User: A phenylalanine is the lone aromatic residue in a largely helical site on the nitrogen regulatory protein P-II from Nitrospirota. How does this nanobody meet that site?

Target: MKMLTIICRDKFESAVVQMLNDVGVKGYTVMSGLGGKGQTGTVSKYSWTETNVSFMVALEDQQVGAAVKGMKQLYMNLLDANQGEEVALKVFLQPCEVIL

Starting nanobody: QVQLQESGGGTVQPGGSLKLSCSAAPERTIYIGAMGWFRQAPGQEREFVAGIRWLRGITYYADSVKGRFTISRDNAMNAVYLQMNSVKAEDTAVYYCAAAIIADSDDRPERYQYWGQGTQVTVSS

Structure prediction before any mutation:
């Protein structure tokens, strides 16, 4: 089992949710309204609405390939759509064990 | 590849109402951050009309249509609608549906990746 952690700007949240639904993940937890600092330091001119969101997604091993492929493709699509500006999106994959 | 299809255009009298519809073909996966309507009159630049952020349904409007036009969505159908009330001669234009993967504040046409072919709205007596 793997934990997929996704941290991104809130403007990317809709696309991430739709990609996770396409993969058929059983569930995830979203934390919204998060602050933070990345290596970009990018702030939109609508700074009162720009926050980070974090997804925690427990994946069965058979879903990992599709989820990673989906996130990589999504990242490339967001880069193209963001007209070459940096996309504040980080994705981590970690071994995990469900205790409860 | 992904095609947005508008419908509902036509001729309407000043003060009248018209409802535009737009949907995406279901055969292609697109991820929608926002959808919106733009319009273009002859000899003018394309103008933002209304938009909706997909996940939370937050709507926003150009000042020229606030209080008269209402944007709404159907998530299951990947569809967006524009209810046009109290129309004026200045609303005469080709109306374009657009979709973006990123949920920005999006009065800028270059932020939208998918476009329909347009539907004509004519306001005349």

Advisor: The structures and binding outcomes here all come from computation, not measurement. Numbering runs sequentially along each chain, without an antibody scheme. The nanobody's CDR3 lies against target Lys11, Phe12 and Leu78 to Asn82, CDR2 meets target Glu13 and Ser14, and CDR1 follows the target helix out to Asp22.

User: Taking that nanobody as the current lead, what do Ile32Glu, Arg56Ile and Ser105Thr do together?

Advisor: This mutant is expected to be a much weaker binder. In the lead, Ile32 in CDR1 makes backbone hydrogen bonds to target Ser14 and Gln18, Arg56 in CDR2 forms a salt bridge with target Glu13, and Ser105 in CDR3 has no steady partner. Isoleucine cannot keep that salt bridge, but the mutant has no reliable pose, so the cause stays open.

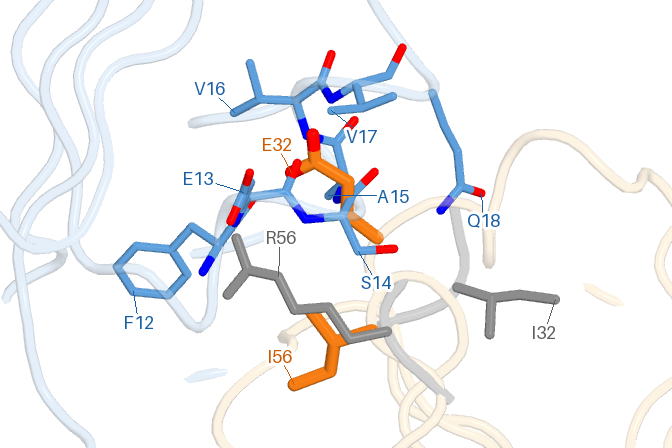
Arg56Ile and Ile32Glu overlaid on the lead's pose near target Glu13, Ser14 and Gln18, with old side chains gray, new ones orange and target residues blue. Each close-up shows one of several predicted models, with close polar atoms joined by dashes; a bond that most other predictions lack is treated as absent in the text.

User: What about Ile102Leu, in CDR3?

Advisor: A much weaker binder is predicted. Ile102 rests against target Lys11, Phe12, Ala81 and Asn82, while leucine keeps only Phe12 and Ala81. Binder Arg111 also loses its hydrogen bond to target Asn82. The two isomers branch at different carbons, which suggests that shape matters here.

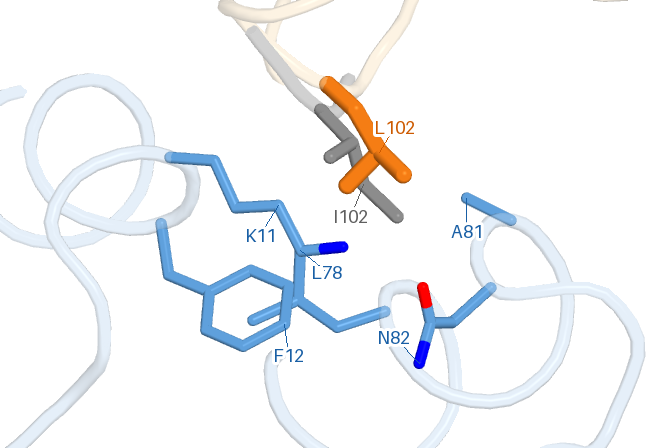
Ile102Leu beside target Lys11, Phe12, Ala81 and Asn82.

User: And Leu55Val with Ser105Gly and Gln113Asp?

Advisor: Predicted binding is far weaker. The lead's Leu55 lies against target Glu13 and Ser14, and its Gln113 against target Ala81. Both replacements are shorter, and glycine may loosen CDR3, but no dependable pose emerges to separate these effects.

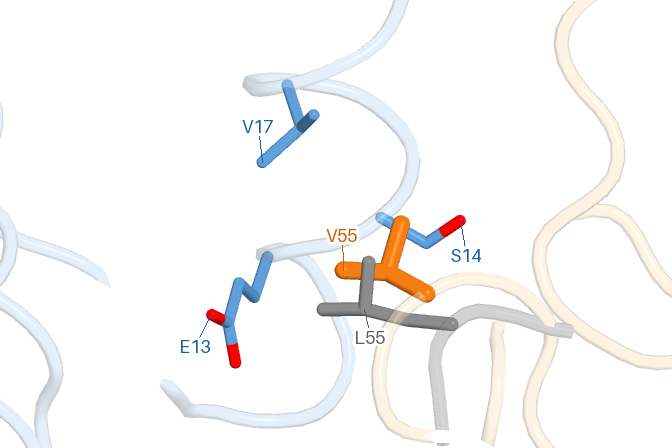
Leu55Val near target Glu13, Ser14 and Val17.

User: How does Ile102Val fare?

Advisor: It is expected to be a weaker binder. Valine retains target Lys11 and Phe12 but loses Ala81 and Asn82. It branches like isoleucine with one carbon fewer, so it seems too short to span both sides.

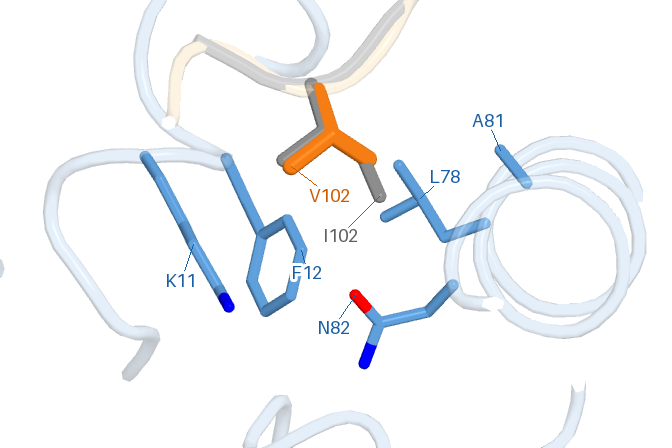
Ile102Val among target Lys11, Phe12, Ala81 and Asn82.

User: Suppose Ile102Phe, Ala103Arg and Arg111Leu come together.

Advisor: The expectation is a much weaker binder, with no trustworthy pose. The lead's Ala103 touches target Lys11 and shares a backbone hydrogen bond with it. Arginine there could repel that lysine, phenylalanine could crowd the space Ile102 fills, and leucine cannot replace Arg111's hydrogen bond to target Asn82. Any of these might contribute.

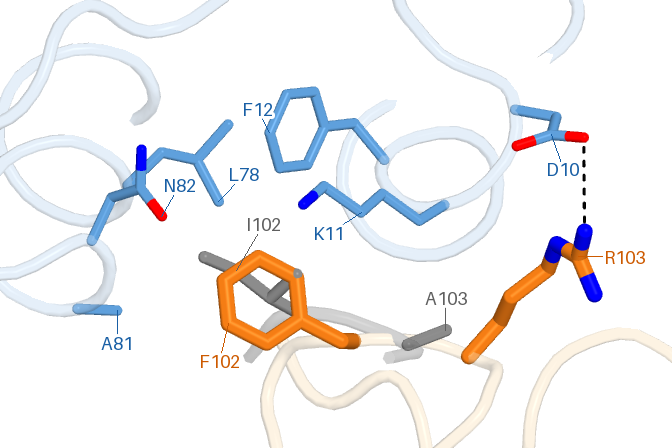
Ile102Phe and Ala103Arg near target Asp10, Lys11 and Phe12.

User: What happens with Ile102Pro?

Advisor: That gives a much weaker predicted binder. Proline keeps three of isoleucine's partners, losing target Asn82. Binder Ile101 shifts from target Ala15 and Leu78 to Ala81, and binder Ile32 loses its bond to target Ser14. Proline's ring restricts the backbone and may reshape the loop.

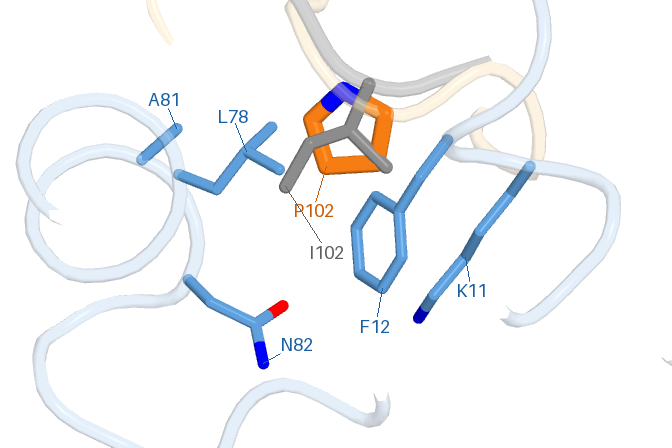
Ile102Pro beside target Lys11, Phe12 and Ala81.

User: What of Trp54Leu, Ile101Arg and Ser105Gly?

Advisor: Together they are expected to weaken binding greatly. In the lead, Trp54 in CDR2 only grazes target Ser14 and Gln18, while Ile101 in CDR3 sits on target Ala15 and Leu78. A charge on that nonpolar patch is plausibly costly, though with three mutations and no settled pose this remains a guess.

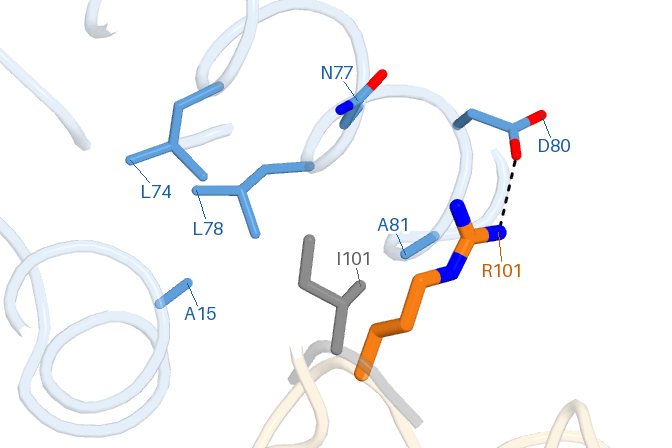
Ile101Arg near target Ala15, Leu78 and Ala81.

User: And Ser105Asp alone?

Advisor: Predicted binding is about the same, and the lead stays. Neither serine nor aspartate touches the target steadily, which probably explains why the charge is tolerated. Binder Gln113 leaves target Ala81 without evident cost.

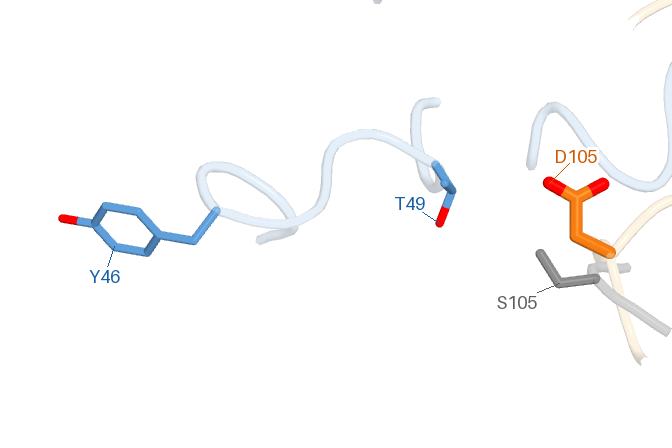
Ser105Asp with target Tyr46 and Thr49.

User: What does Tyr31Phe do in CDR1?

Advisor: A weaker binder is expected. Both rings lie against target Ala15, Gln18, Met19 and Leu74, but phenylalanine lacks the hydroxyl and loses the hydrogen bond to target Asp22. That bond is the likeliest explanation, although binder Ile101 also leaves target Ala15.

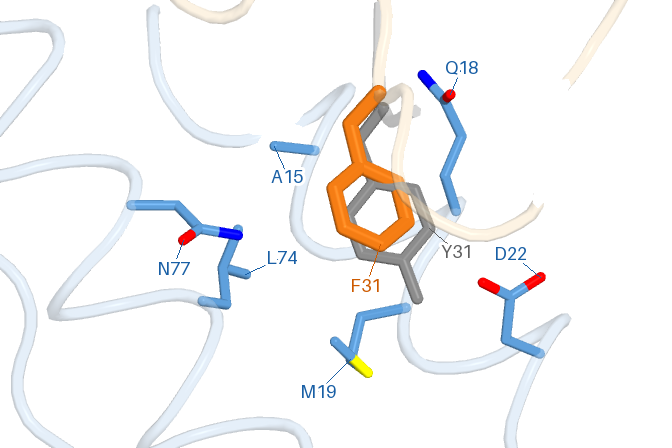
Tyr31Phe near target Gln18, Met19, Asp22 and Leu74.

User: How about Trp54Phe?

Advisor: This one is expected to be a much weaker binder. The smaller ring brushes only target Ser14, giving up a light touch on Gln18, which hardly explains the drop. Elsewhere, binder Ile32 and Ile101 shift as they do with Ile102Pro, so tryptophan's bulk may help position the loops.

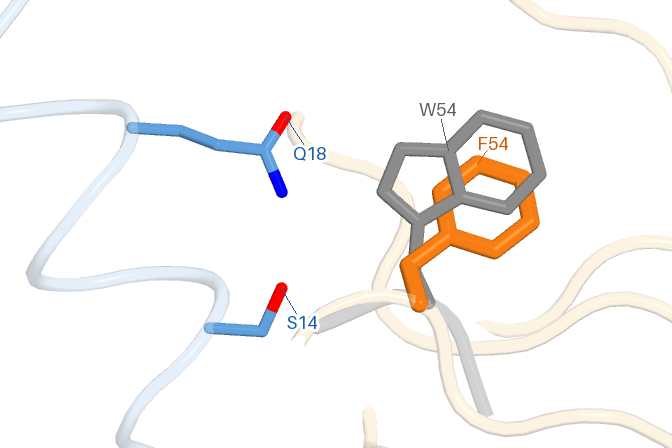
Trp54Phe near target Ser14 and Gln18.

User: What comes of Thr29Gln, Gly33Ser and Asp104Asn?

Advisor: The mutant is expected to be a stronger binder and becomes the current lead, carrying all three forward. In CDR1, Thr29 only skims target Asp22, whereas Gln29 makes a backbone hydrogen bond to target Asn77. Ser33 lightly touches target Ser14 and Ala15, where glycine brushes just Ser14. In CDR3, Asn104 gives up aspartate's salt bridge to target Lys11. Binder Ile101 moves onto target Asn77 and Ala81. The Asn77 bond and a similar Ile101 shift also appear in poorer mutants, so neither explains the gain, and no mutation can take sole credit.

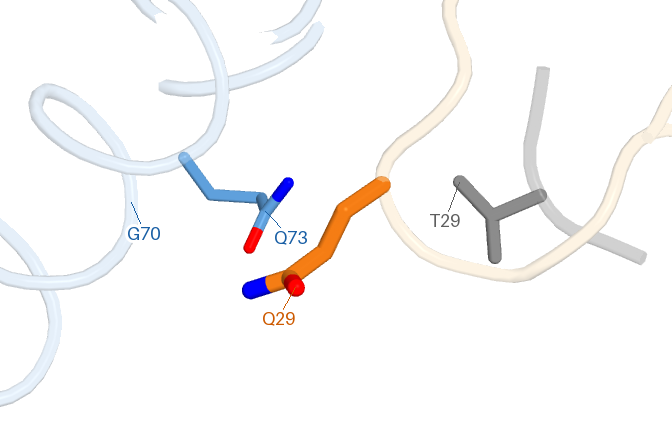
Thr29Gln near target Gly70 and Gln73, with the earlier binder overlaid on the new pose.

User: From that lead, what about Tyr31Glu, Leu55Thr and Ile102Gln?

Advisor: Binding is predicted to be far weaker, and no convincing pose forms. Three side chains resting on the target become more polar at once. Glutamate could also repel target Asp22, the hydrogen-bond partner of Tyr31, but the individual costs are unknown.

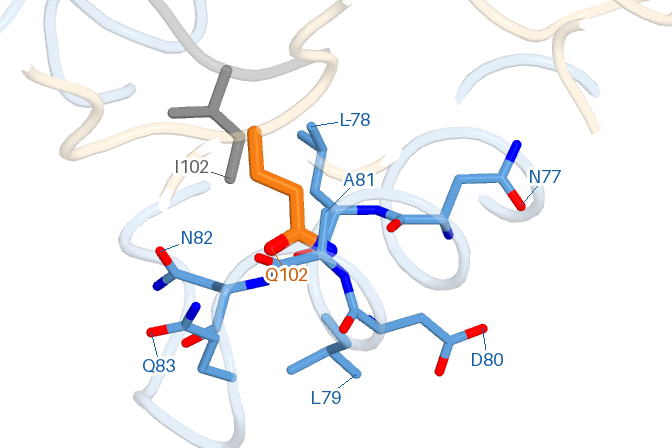
Ile102Gln overlaid on the lead's pose near target Leu78, Ala81 and Asn82.

User: And Gln29Asn, Ile30Gln and Trp54Leu?

Advisor: They make an expected weaker binder. Asn29 loses the backbone bond to target Asn77, and positions 30 and 54 lose their faint contacts. A new salt bridge between binder Arg53 and target Asp10 apparently fails to compensate.

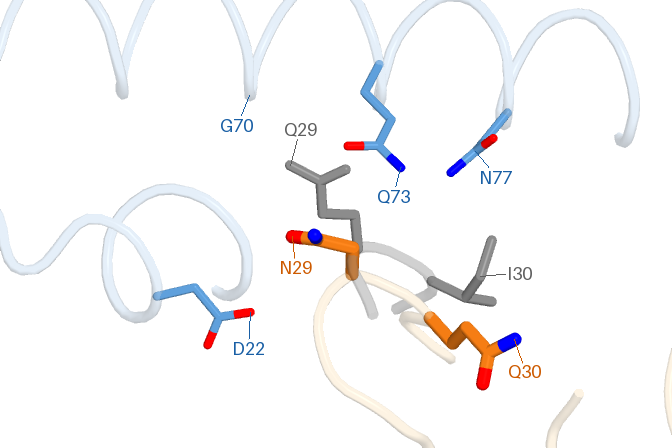
Gln29Asn and Ile30Gln near target Asp22, Gln73 and Asn77.

User: How does Ile101Leu compare?

Advisor: It is expected to be a stronger binder, so it becomes the current lead. Isoleucine touches target Asn77 and Ala81, and leucine only Ala81. However, binder Trp54 now settles against target Val17 and Gln18, while binder Leu55 leaves Val17. The benefit may be indirect, with leucine's shape letting the nanobody seat its tryptophan better.

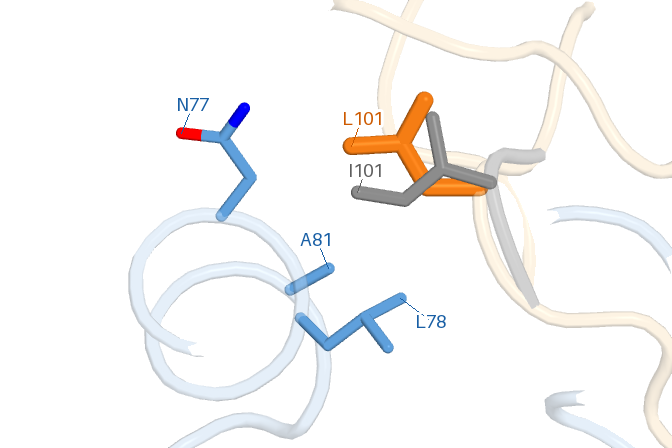
Ile101Leu beside target Asn77, Leu78 and Ala81.

User: What if Gln29Thr restores the original residue?

Advisor: A much weaker binder is the prediction. Threonine keeps the backbone bond to target Asn77 but loses the contact that Gln29 makes with target Gln73 in this lead. Glutamine's longer side chain therefore seems to matter in its own right.

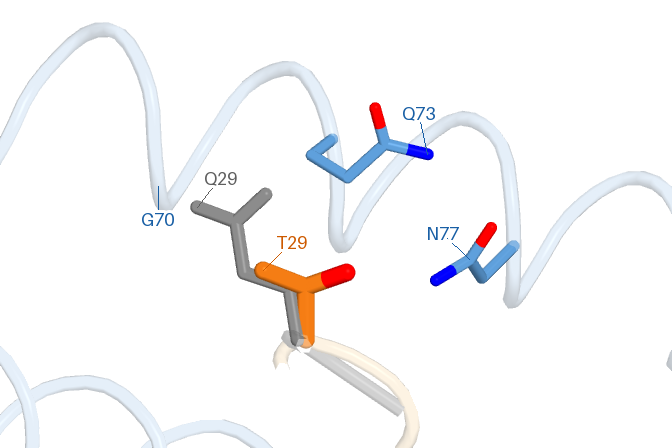
Gln29Thr near target Gly70, Gln73 and Asn77.

User: And Ile32Val?

Advisor: Expected binding falls sharply. Valine keeps the backbone bond to target Gln18 and adds one to Ser14. Yet binder Gln29 loses target Gln73 and Asn77, and binder Trp54 loses target Val17. Isoleucine's extra carbon may support the loop arrangement behind those contacts.

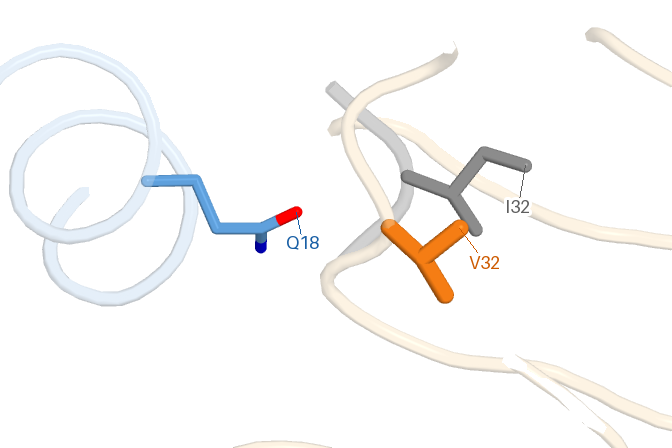
Ile32Val beside target Gln18.

User: What about Gln29Lys, Trp54Leu and Ala103Leu?

Advisor: This combination is expected to be a much weaker binder. Lys29 keeps its bond to target Asn77 but trades Gln73 for a salt bridge with Asp22. Leu54 has no steady contact, and Leu103 retains target Lys11 while adding Ser14. The lost glutamine and tryptophan contacts may outweigh the additions, though their shares cannot be separated.

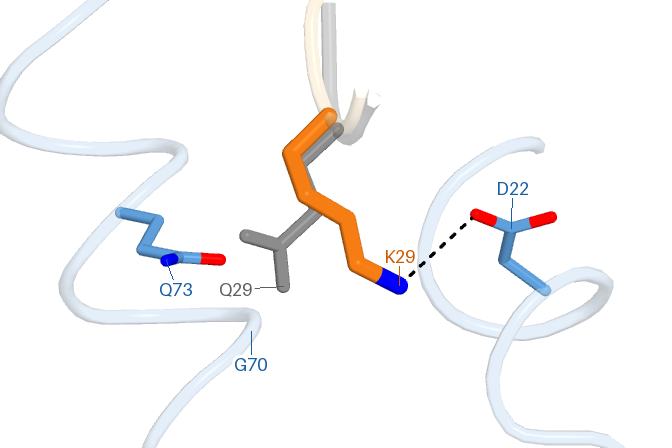
Gln29Lys near target Asp22, Gly70 and Gln73.

User: How does Ala103Gln do alone?

Advisor: The predicted result is a weaker binder. Glutamine preserves both the backbone bond and the contact with target Lys11, but binder Trp54 no longer rests on target Val17 and Gln18. The larger side chain may nudge the whole nanobody.

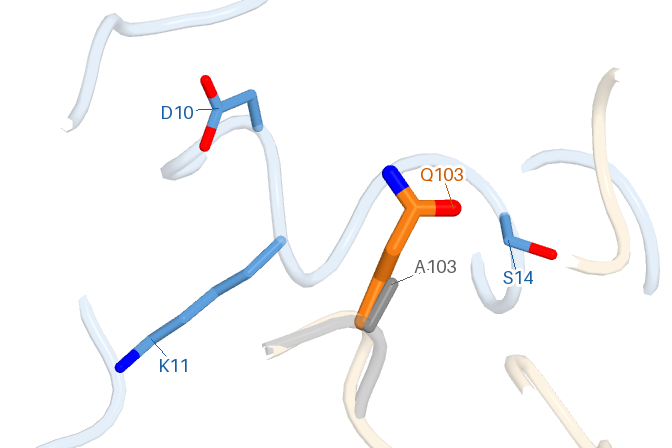
Ala103Gln near target Asp10, Lys11 and Ser14.

User: And Ile102Gln by itself?

Advisor: It is expected to bind more weakly. Glutamine keeps target Lys11 and Phe12 but loses Ala81 and Asn82, and binder Trp54 again slips from target Val17 and Gln18. Like valine, leucine and proline, it covers only part of what isoleucine does, suggesting a need for that exact shape.

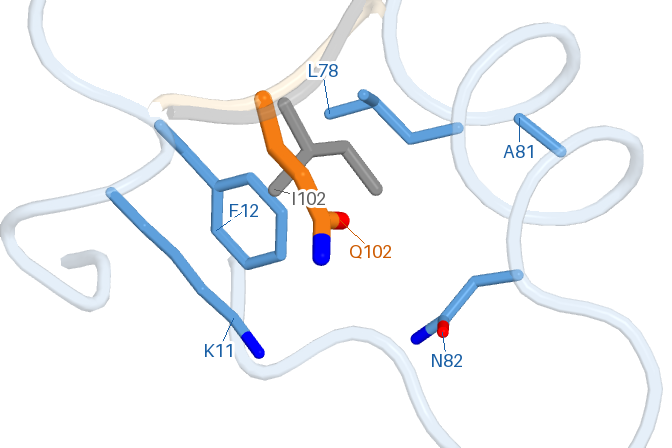
Ile102Gln among target Lys11, Phe12, Ala81 and Asn82.

User: Which design is best overall?

Advisor: The current lead, with Thr29Gln, Gly33Ser, Ile101Leu and Asp104Asn. It is expected to be a stronger binder than the start, and its interface is modelled with confidence.

Final nanobody: QVQLQESGGGTVQPGGSLKLSCSAAPERQIYISAMGWFRQAPGQEREFVAGIRWLRGITYYADSVKGRFTISRDNAMNAVYLQMNSVKAEDTAVYYCAAALIANSDDRPERYQYWGQGTQVTVSS

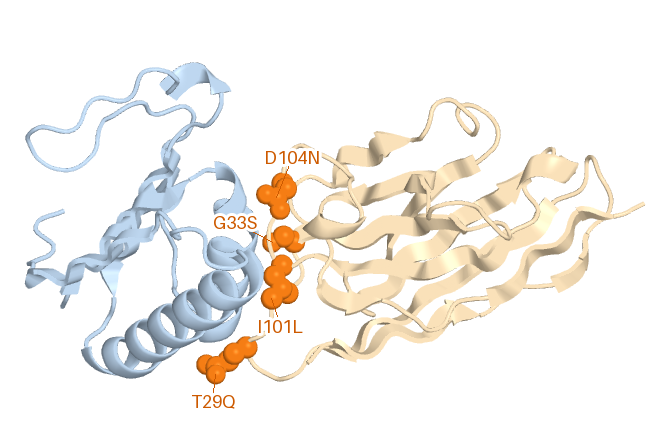
The whole final complex, with the target pale blue, the binder pale orange and side chains that differ from the start as orange spheres.

User: So what does this target want from a binder?

Advisor: The predictions favor closely fitting side chains on all three loops. In CDR3, they favor Ile102 spanning target Lys11, Phe12, Ala81 and Asn82, leucine at 101 against target Ala81, and a small Ala103 bonded through its backbone to target Lys11.

In CDR1, they favor Gln29 reaching target Gln73, Tyr31 offering its hydroxyl to target Asp22, and Ile32 bonded through its backbone to target Gln18. Ser33 hydrogen-bonds to target Ser14 in the final model, though it and Asn104 are never tested alone. In CDR2, they favor the large ring of Trp54 on target Val17 and Gln18.

They disfavor replacing Ile102, shrinking 29, 32 or 54, removing Tyr31's hydroxyl and enlarging 103. Position 105 tolerates aspartate, but a new salt bridge is no guarantee of stronger predicted binding, and even a conservative swap can disturb contacts on another loop.